# A nanobody interface on a KilA-N domain

A phenylalanine, set on a strand, was the only aromatic residue in the site examined on a KilA-N domain-containing protein from Bacteroidota. The rest of the site comprised other strand residues, asparagine-rich loops and one face of a helix.

Target sequence: MAKQHLIVKEVAIRTLKTNGNDFICITDIAKQKNSLEPKDVVKNWFRLKNTLEYLGLWEQLNNPNFKGVEFDPLLKEAGSNAFTMSPTRWIELTNAIGIVTKSGAGGGTFAKRKTN

Starting nanobody: EVQLVESGGGLVQAGGSLRLFCAASGFKVIIYKMAWLRQAPGKRREWVADINIVGNTYYADSVKDRFTISRDNAKNTVSLQMNSLKPEDTAIYFCARNPRAGIIGESGNVDEYGYWGQGTQVTVSS

Predicted structure:
């Protein structure tokens, strides 16, 4: 049996279930890809056009306060070398509720777990 | 611009109740951790309660089970229901916002809050 493959798949992925919300820690998922620099993996993920399309689609379906007018130009620029985005900036620009953050030790970025 | 306007304060007898309101403008309360702080005469401002963006609420031990923080996302307001009021609850009460959007971190730290309004006076007579 490939016992080392089972051990590698034992990485704990934190979840947050509260008030009807079900979040998964994407920072913990990023640690599987880069255990030393998971924040950079998360930041690079937020730059991708496919990421913002996914996040924005969920917000459009579930968040009446989501700012579609701010979202549309972000999609046009996403994926270019000059484009940058962070979870906090995404939330501030668009009023997104599908991404949340926790500061300090044991902190991270959390995303809504299910696609709609 | 960020504005927070508190209201609902007044004079009340010990054992009574008051409900404070905070009207927010320039931002949506749903994406920020929001709090009530208070400052009694001659004392430091202290944290009373907060509500984070996923709806979890936290309270100072001195007000737990007597006060309830709530949020109305449609009206963009935060409220504090205060029951079983005591003379030691006498203070100016401030509605406060965390400076960063999307935070679900720890509670109980007055230093987390970077914006607050002019406050509303609550006076509890014995």
């Amino acid at each position: 049996m490939a016992k080392q493959h089972l051990i590698v798949k034992e990485v704990a992925i934190r979840t947050l279930k509260t008030n009807g919300n079900d979040f998964i820690c994407i920072t913990d998922i990023a640690k599987q890809k880069n255990s030393l620099e998971p924040k950079d993996v998360v930041k690079n993920w937020f730059r991708l056009k496919n990421t913002l399309e996914y996040l924005g689609l969920w917000e459009q379906l579930n968040n009446p306060n989501f700012k579609g007018v701010e979202f549309d130009p972000l999609l046009k620029e996403a994926g270019s070398n000059a484009f940058t985005m962070s979870p906090t900036r995404w939330i501030e620009l668009t009023n997104a509720i599908g991404i949340v953050t926790k500061s300090g030790a044991g902190g991270g970025t959390f995303a809504k777990r299910k696609t709609n | 611009e960020v504005q927070l306007v508190e209201s609902g304060g007044g004079l009340v007898q010990a054992g009574g109740s008051l409900r404070l309101f905070c009207a927010a403008s320039g931002f949506k309360v749903i994406i920020y951790k929001m709090a009530w702080l208070r400052q009694a005469p001659g004392k430091r401002r202290e944290w009373v309660a907060d509500i984070n963006i996923v709806g979890n609420t936290y309270y100072a031990d001195s007000v737990k089970d007597r006060f309830t923080i709530s949020r109305d996302n449609a009206k963009n307001t935060v409220s504090l229901q205060m029951n079983s009021l005591k003379p030691e609850d006498t203070a100016i009460y401030f509605c406060a916002r965390n400076p960063r959007a999307g935070i679900i971190g720890e509670s109980g730290n007055v230093d987390e809050y970077g914006y607050w309004g002019q406050g509303t006076q609550v006076t509890v007579s014995s």

All structures were generated by modelling, and effects on binding were predicted from them rather than measured. Residues are numbered sequentially along each chain, without an antibody numbering scheme.

Initially, the nanobody's CDR1 lay against target Ile91, Asn95 and Ile97, while CDR2 covered target Thr18, Asn19, Phe23 and Val100. CDR3 ran from the helix to the strand carrying target Thr101. Each mutant was made from, and compared with, the best design so far, called the working design.

## The target's strands and the Asn19 loop

The CDR3 substitution I104S was predicted to be very harmful. Ile104 had packed against target Val100 and Lys102 while its backbone hydrogen-bonded to that of target Thr101. The mutant could not be placed reliably on the target. Serine can make the same backbone bond, so the loss of nonpolar bulk was the likelier cause.

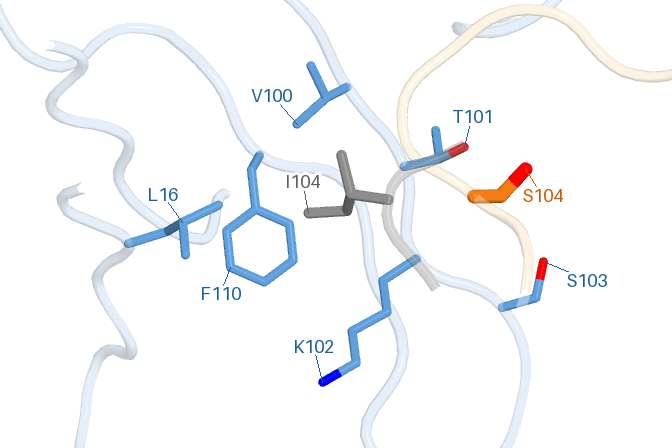
I104S overlaid on the earlier pose, with the old side chain gray, the new one orange and target residues, including Val100, Thr101 and Lys102, blue. These views use one predicted model apiece and draw its polar contacts as dashes; the text follows the consensus of the predictions, so the two can differ.

In CDR2, V54L with N56D was predicted to be helpful, and this mutant became the working design. Leu54 kept valine's contacts with target Thr18, Asn19 and Phe23, reached target Leu16 and Asn21, and added a backbone hydrogen bond to the latter. Asp56 bonded to target Thr18 and Asn19 as the asparagine had, and binder Lys28 gained contact with target Asn65. The longer leucine probably filled the surface better, although neither substitution was tested alone.

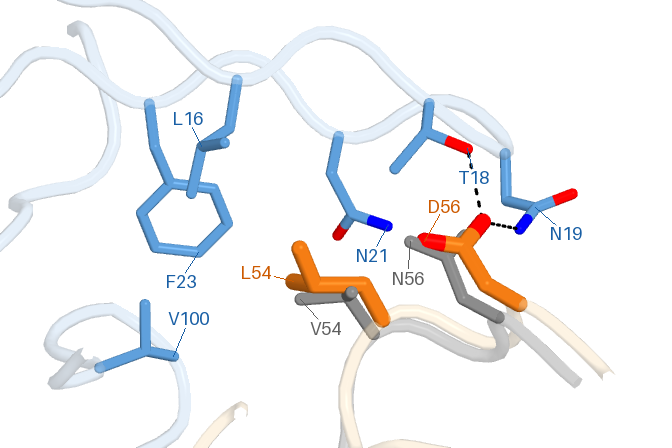
V54L and N56D beside target Leu16, Thr18, Asn19, Asn21 and Phe23.

Combining I30P and I31E in CDR1 was predicted to do severe harm. Ile30 had rested on target Ile97, and Ile31 on target Ile91 and Asn95, but the mutant had no dependable pose. Proline may have distorted the loop, or glutamate may have brought a charge onto a largely nonpolar patch.

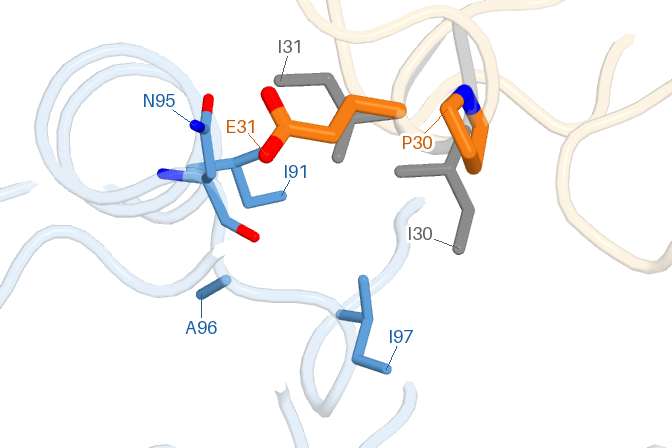
I30P and I31E overlaid on the earlier pose, near target Ile91, Asn95 and Ile97.

D56Y alone was predicted to be strongly harmful. Tyrosine still touched target Thr18, bonded to the backbone of target Lys17 and, along with binder Ile104, reached target Met1. However, aspartate's hydrogen bonds to target Thr18 and Asn19 disappeared, as did the backbone bonds from Leu54 to target Asn19 and Asn21 and from Gly55 to target Asn19. The ring appeared to disturb a polar network that its new contacts could not replace.

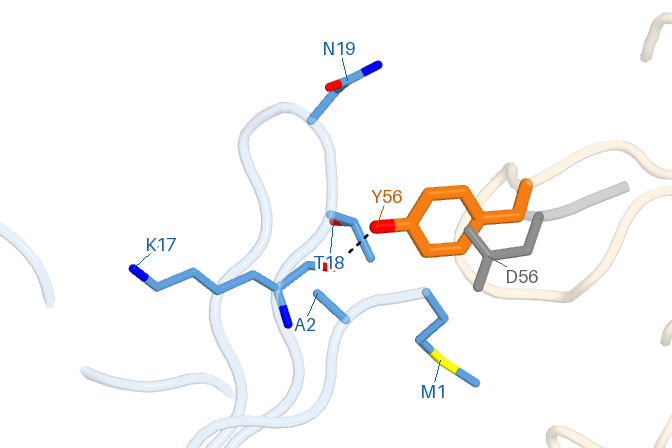
D56Y with target Met1, Lys17, Thr18 and Asn19.

## CDR1 and the neighbouring loops

For I31L with L54Y, the predicted effect was very harmful. Ile31 had lain against target Ile91 and Asn95, and Leu54 against the patch around target Phe23. No convincing complex emerged for the mutant. Both new side chains can pack on nonpolar surfaces, which suggested a problem of shape at one position or both.

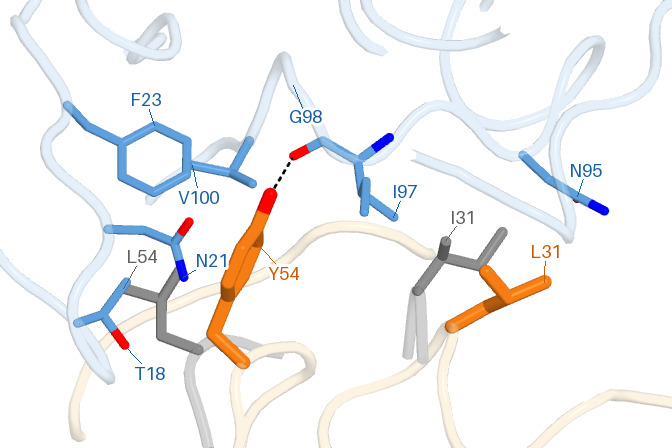
I31L and L54Y near target Asn21, Phe23, Asn95 and Ile97.

The mutant carrying K28N and I104N was predicted to be highly harmful to binding. Lys28 had contacted target Asn65 and Asn95, and Ile104 target Val100 and Thr101, whereas the mutant's placement was uncertain. A polar residue at binder position 104 could account for this, as with serine, leaving the effect of K28N unknown.

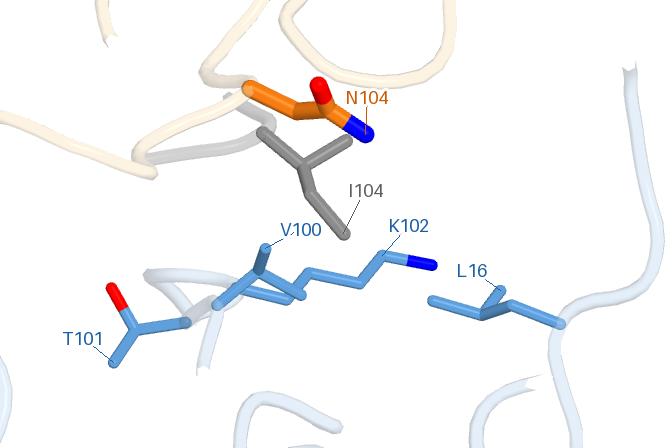
I104N overlaid on the earlier pose, beside target Val100, Thr101 and Lys102.

Great harm was also predicted for I31Y with D56S. The substitutions replaced both the isoleucine on target Ile91 and Asn95 and the aspartate bonded to target Thr18 and Asn19, and no reliable pose remained. Tyrosine may have been too large for the first site, or serine too short for the second.

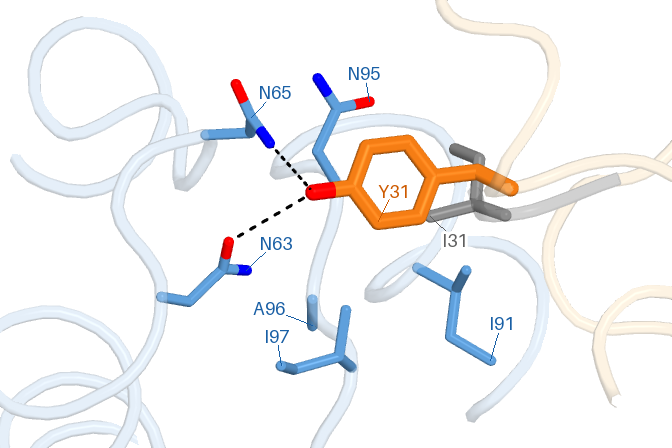
I31Y among target Asn65, Ile91, Asn95 and Ile97.

## CDR3 and the surface from helix to strand

I103S was predicted to be helpful and was carried forward. Both the old and the new residue only grazed target Thr101 and Ser103, so the contacts did not explain the gain. A small polar side chain may simply have suited a position with little to pack against.

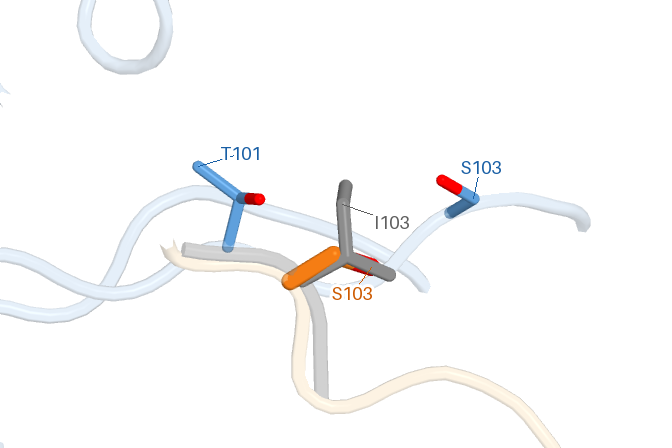
I103S next to target Thr101 and Ser103.

Together, K28H and A101G were predicted to be helpful, and both entered the working design. Where Lys28 had leaned on target Asn65 and Asn95, His28 packed against Asn65 and hydrogen-bonded to it. Gly101 gave up alanine's packing on target Ile91 and Glu92 but formed a backbone hydrogen bond to Glu92. Either new bond could have contributed.

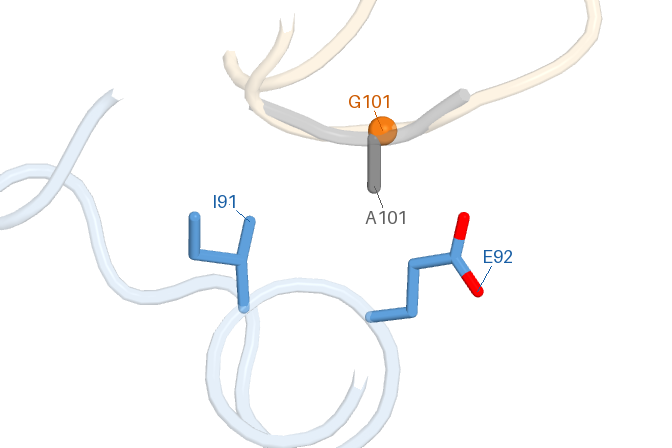
A101G beside target Ile91 and Glu92.

The CDR2 pair I53L and L54K was predicted to be very harmful. Ile53 had covered target Val100, and Leu54 target Thr18, Asn21 and Phe23. The mutant could not be positioned with confidence. A lysine charge beside the phenyl ring was a plausible cause, though altered branching at binder position 53 may also have mattered.

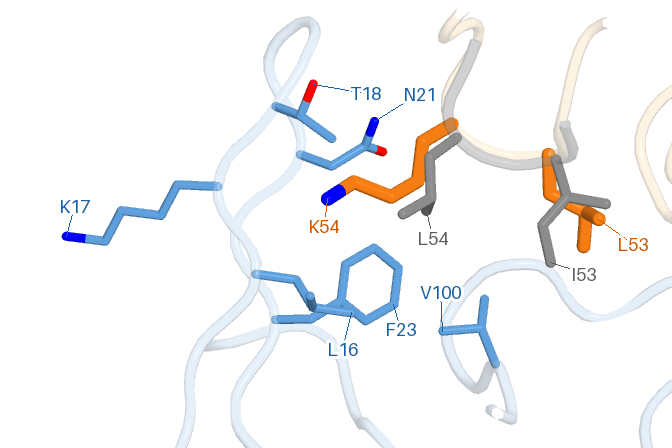
I53L and L54K overlaid on the earlier pose, near target Thr18, Asn21, Phe23 and Val100.

With I104T, the prediction was again one of severe harm. Isoleucine had packed on target Val100 beside its backbone bond to target Thr101, and threonine yielded no trustworthy pose. Threonine is branched like isoleucine but smaller and polar, so branching alone seemed insufficient.

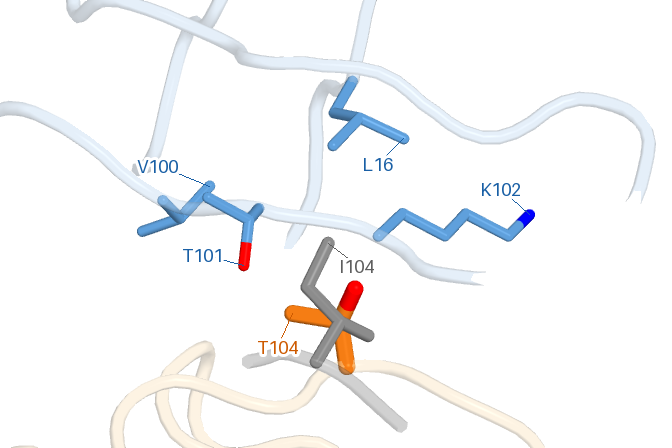
I104T overlaid on the earlier pose, with target Leu16, Val100 and Thr101.

G102Q was predicted to be strongly harmful. Gly102 had hydrogen-bonded to target Thr101 through its backbone, and the mutant lacked a well-defined placement. That close approach probably left no room for glutamine, or required a backbone conformation that glycine adopts more easily.

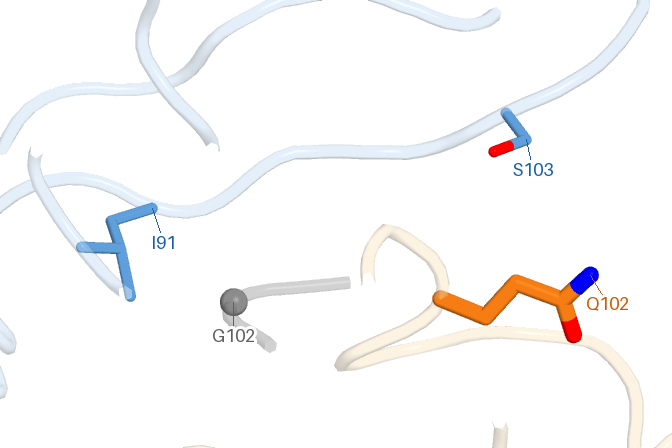
G102Q overlaid on the earlier pose, near target Ile91 and Ser103.

## Around target Ile91, Ile97 and Val100

Introducing I30V with I53F was predicted to be very harmful. Val30 touched target Asn95 instead of Ile97, while Phe53 remained on target Val100. Binder Ile31 gained contact with target Glu92, but Leu54 lost its backbone bond to target Asn21. Shortening one side chain and enlarging the other may have shifted the loops into a poorer fit.

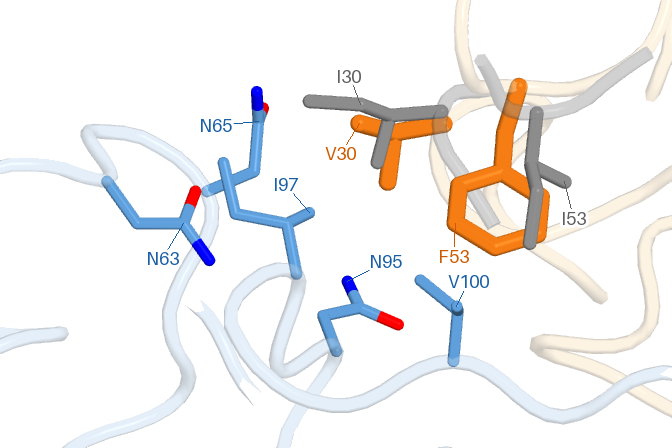
I30V and I53F with target Asn95, Ile97 and Val100.

R100H combined with I104Q was predicted to do great harm. Arg100 had packed on target Thr88 and bonded to target Ser103, and Ile104 had covered target Val100. Modelling gave no credible complex. This agreed with the other polar replacements of Ile104, so the role of R100H remained unresolved.

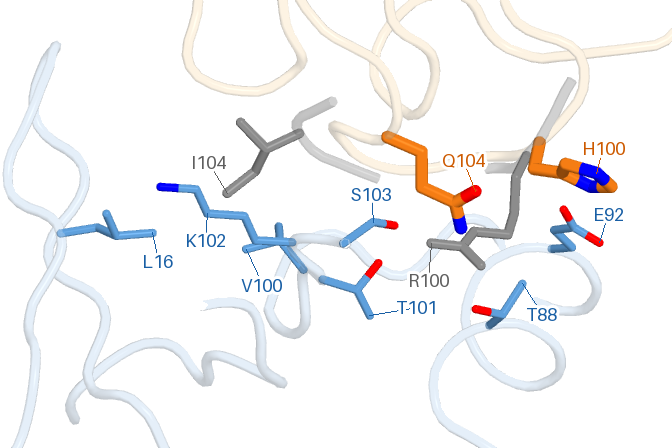
R100H and I104Q overlaid on the earlier pose, near target Thr88, Val100 and Ser103.

On its own, L54Y was predicted to be highly harmful. Tyrosine still packed on target Asn21 and Phe23, and it reached target Ile97, bonding to its backbone. It lost leucine's contact with target Thr18 and backbone bond to Asn21, and Gly55 released target Asn19. CDR1 contacts changed too, with His28 leaving target Asn65 for Asn95. The ring was apparently accommodated at the expense of hydrogen bonds in both loops.

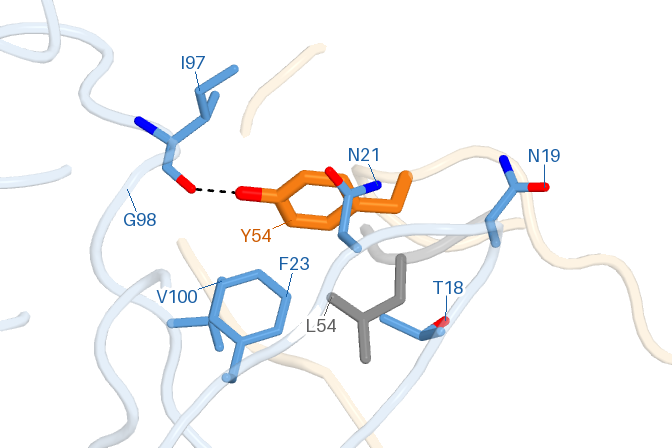
L54Y among target Thr18, Asn19, Asn21, Phe23 and Ile97.

The pairing of I31Y and R100S was predicted to be very harmful. Ile31 had met target Ile91 and Asn95, and Arg100 had spanned target Thr88 and Ser103, but the mutant's pose was unreliable. Both mutants containing Tyr31 fared poorly, consistent with crowding, although the loss of arginine's reach could also have been responsible here.

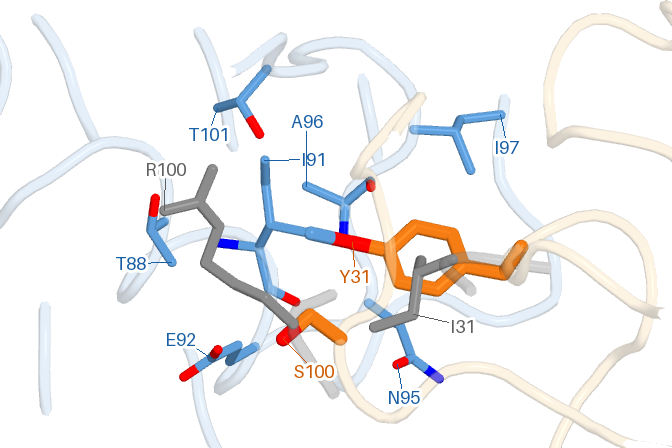
I31Y and R100S near target Thr88, Ile91, Glu92 and Asn95.

G101I was predicted to be severely harmful. Glycine had offered its backbone to target Glu92, and with isoleucine no secure placement was found. Since alanine had also fitted here, the space against the helix probably admitted only small residues.

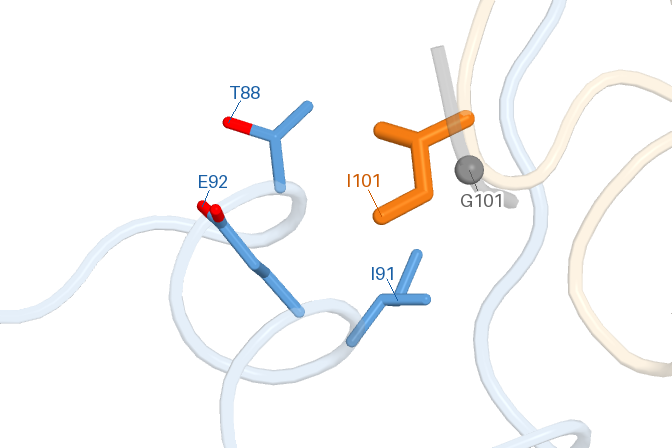
G101I beside target Thr88, Ile91 and Glu92.

## The interface as a whole

The best design carried K28H, V54L, N56D, A101G and I103S. It was predicted to bind far better than the starting nanobody, and its interface was modelled with confidence.

Final sequence: EVQLVESGGGLVQAGGSLRLFCAASGFHVIIYKMAWLRQAPGKRREWVADINILGDTYYADSVKDRFTISRDNAKNTVSLQMNSLKPEDTAIYFCARNPRGGSIGESGNVDEYGYWGQGTQVTVSS

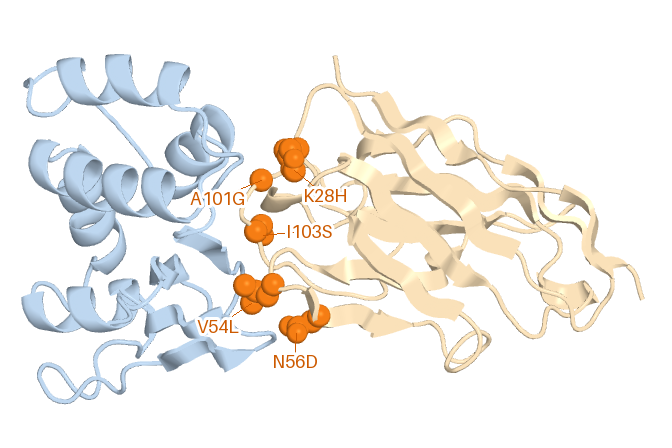
The final complex, with the target pale blue, the binder pale orange and side chains that differ from the start as orange spheres.

The predictions favored a binder that laid aliphatic side chains on the target's nonpolar patches. The clearest cases were Leu54 on target Phe23 and Ile104 on target Val100. Isoleucines at binder positions 30, 31 and 53 covered target Ile97, Ile91 and Val100, respectively, though they were varied only in pairs of substitutions.

Around this core, the predictions favored compact residues that preserved hydrogen bonds: Gly55 and Asp56 at the target's Asn19 loop, Gly102 against target Thr101, and a small residue at binder position 101 facing target Glu92. Serine was preferred to isoleucine at the scarcely contacting binder position 103, and His28, introduced together with Gly101, supplied a bond to target Asn65. The predictions disfavored polar residues at binder position 104, tyrosine at 54 or 56, and bulk at 101 or 102. New contacts from a larger side chain did not appear to compensate for disrupting the backbone hydrogen bonds around it.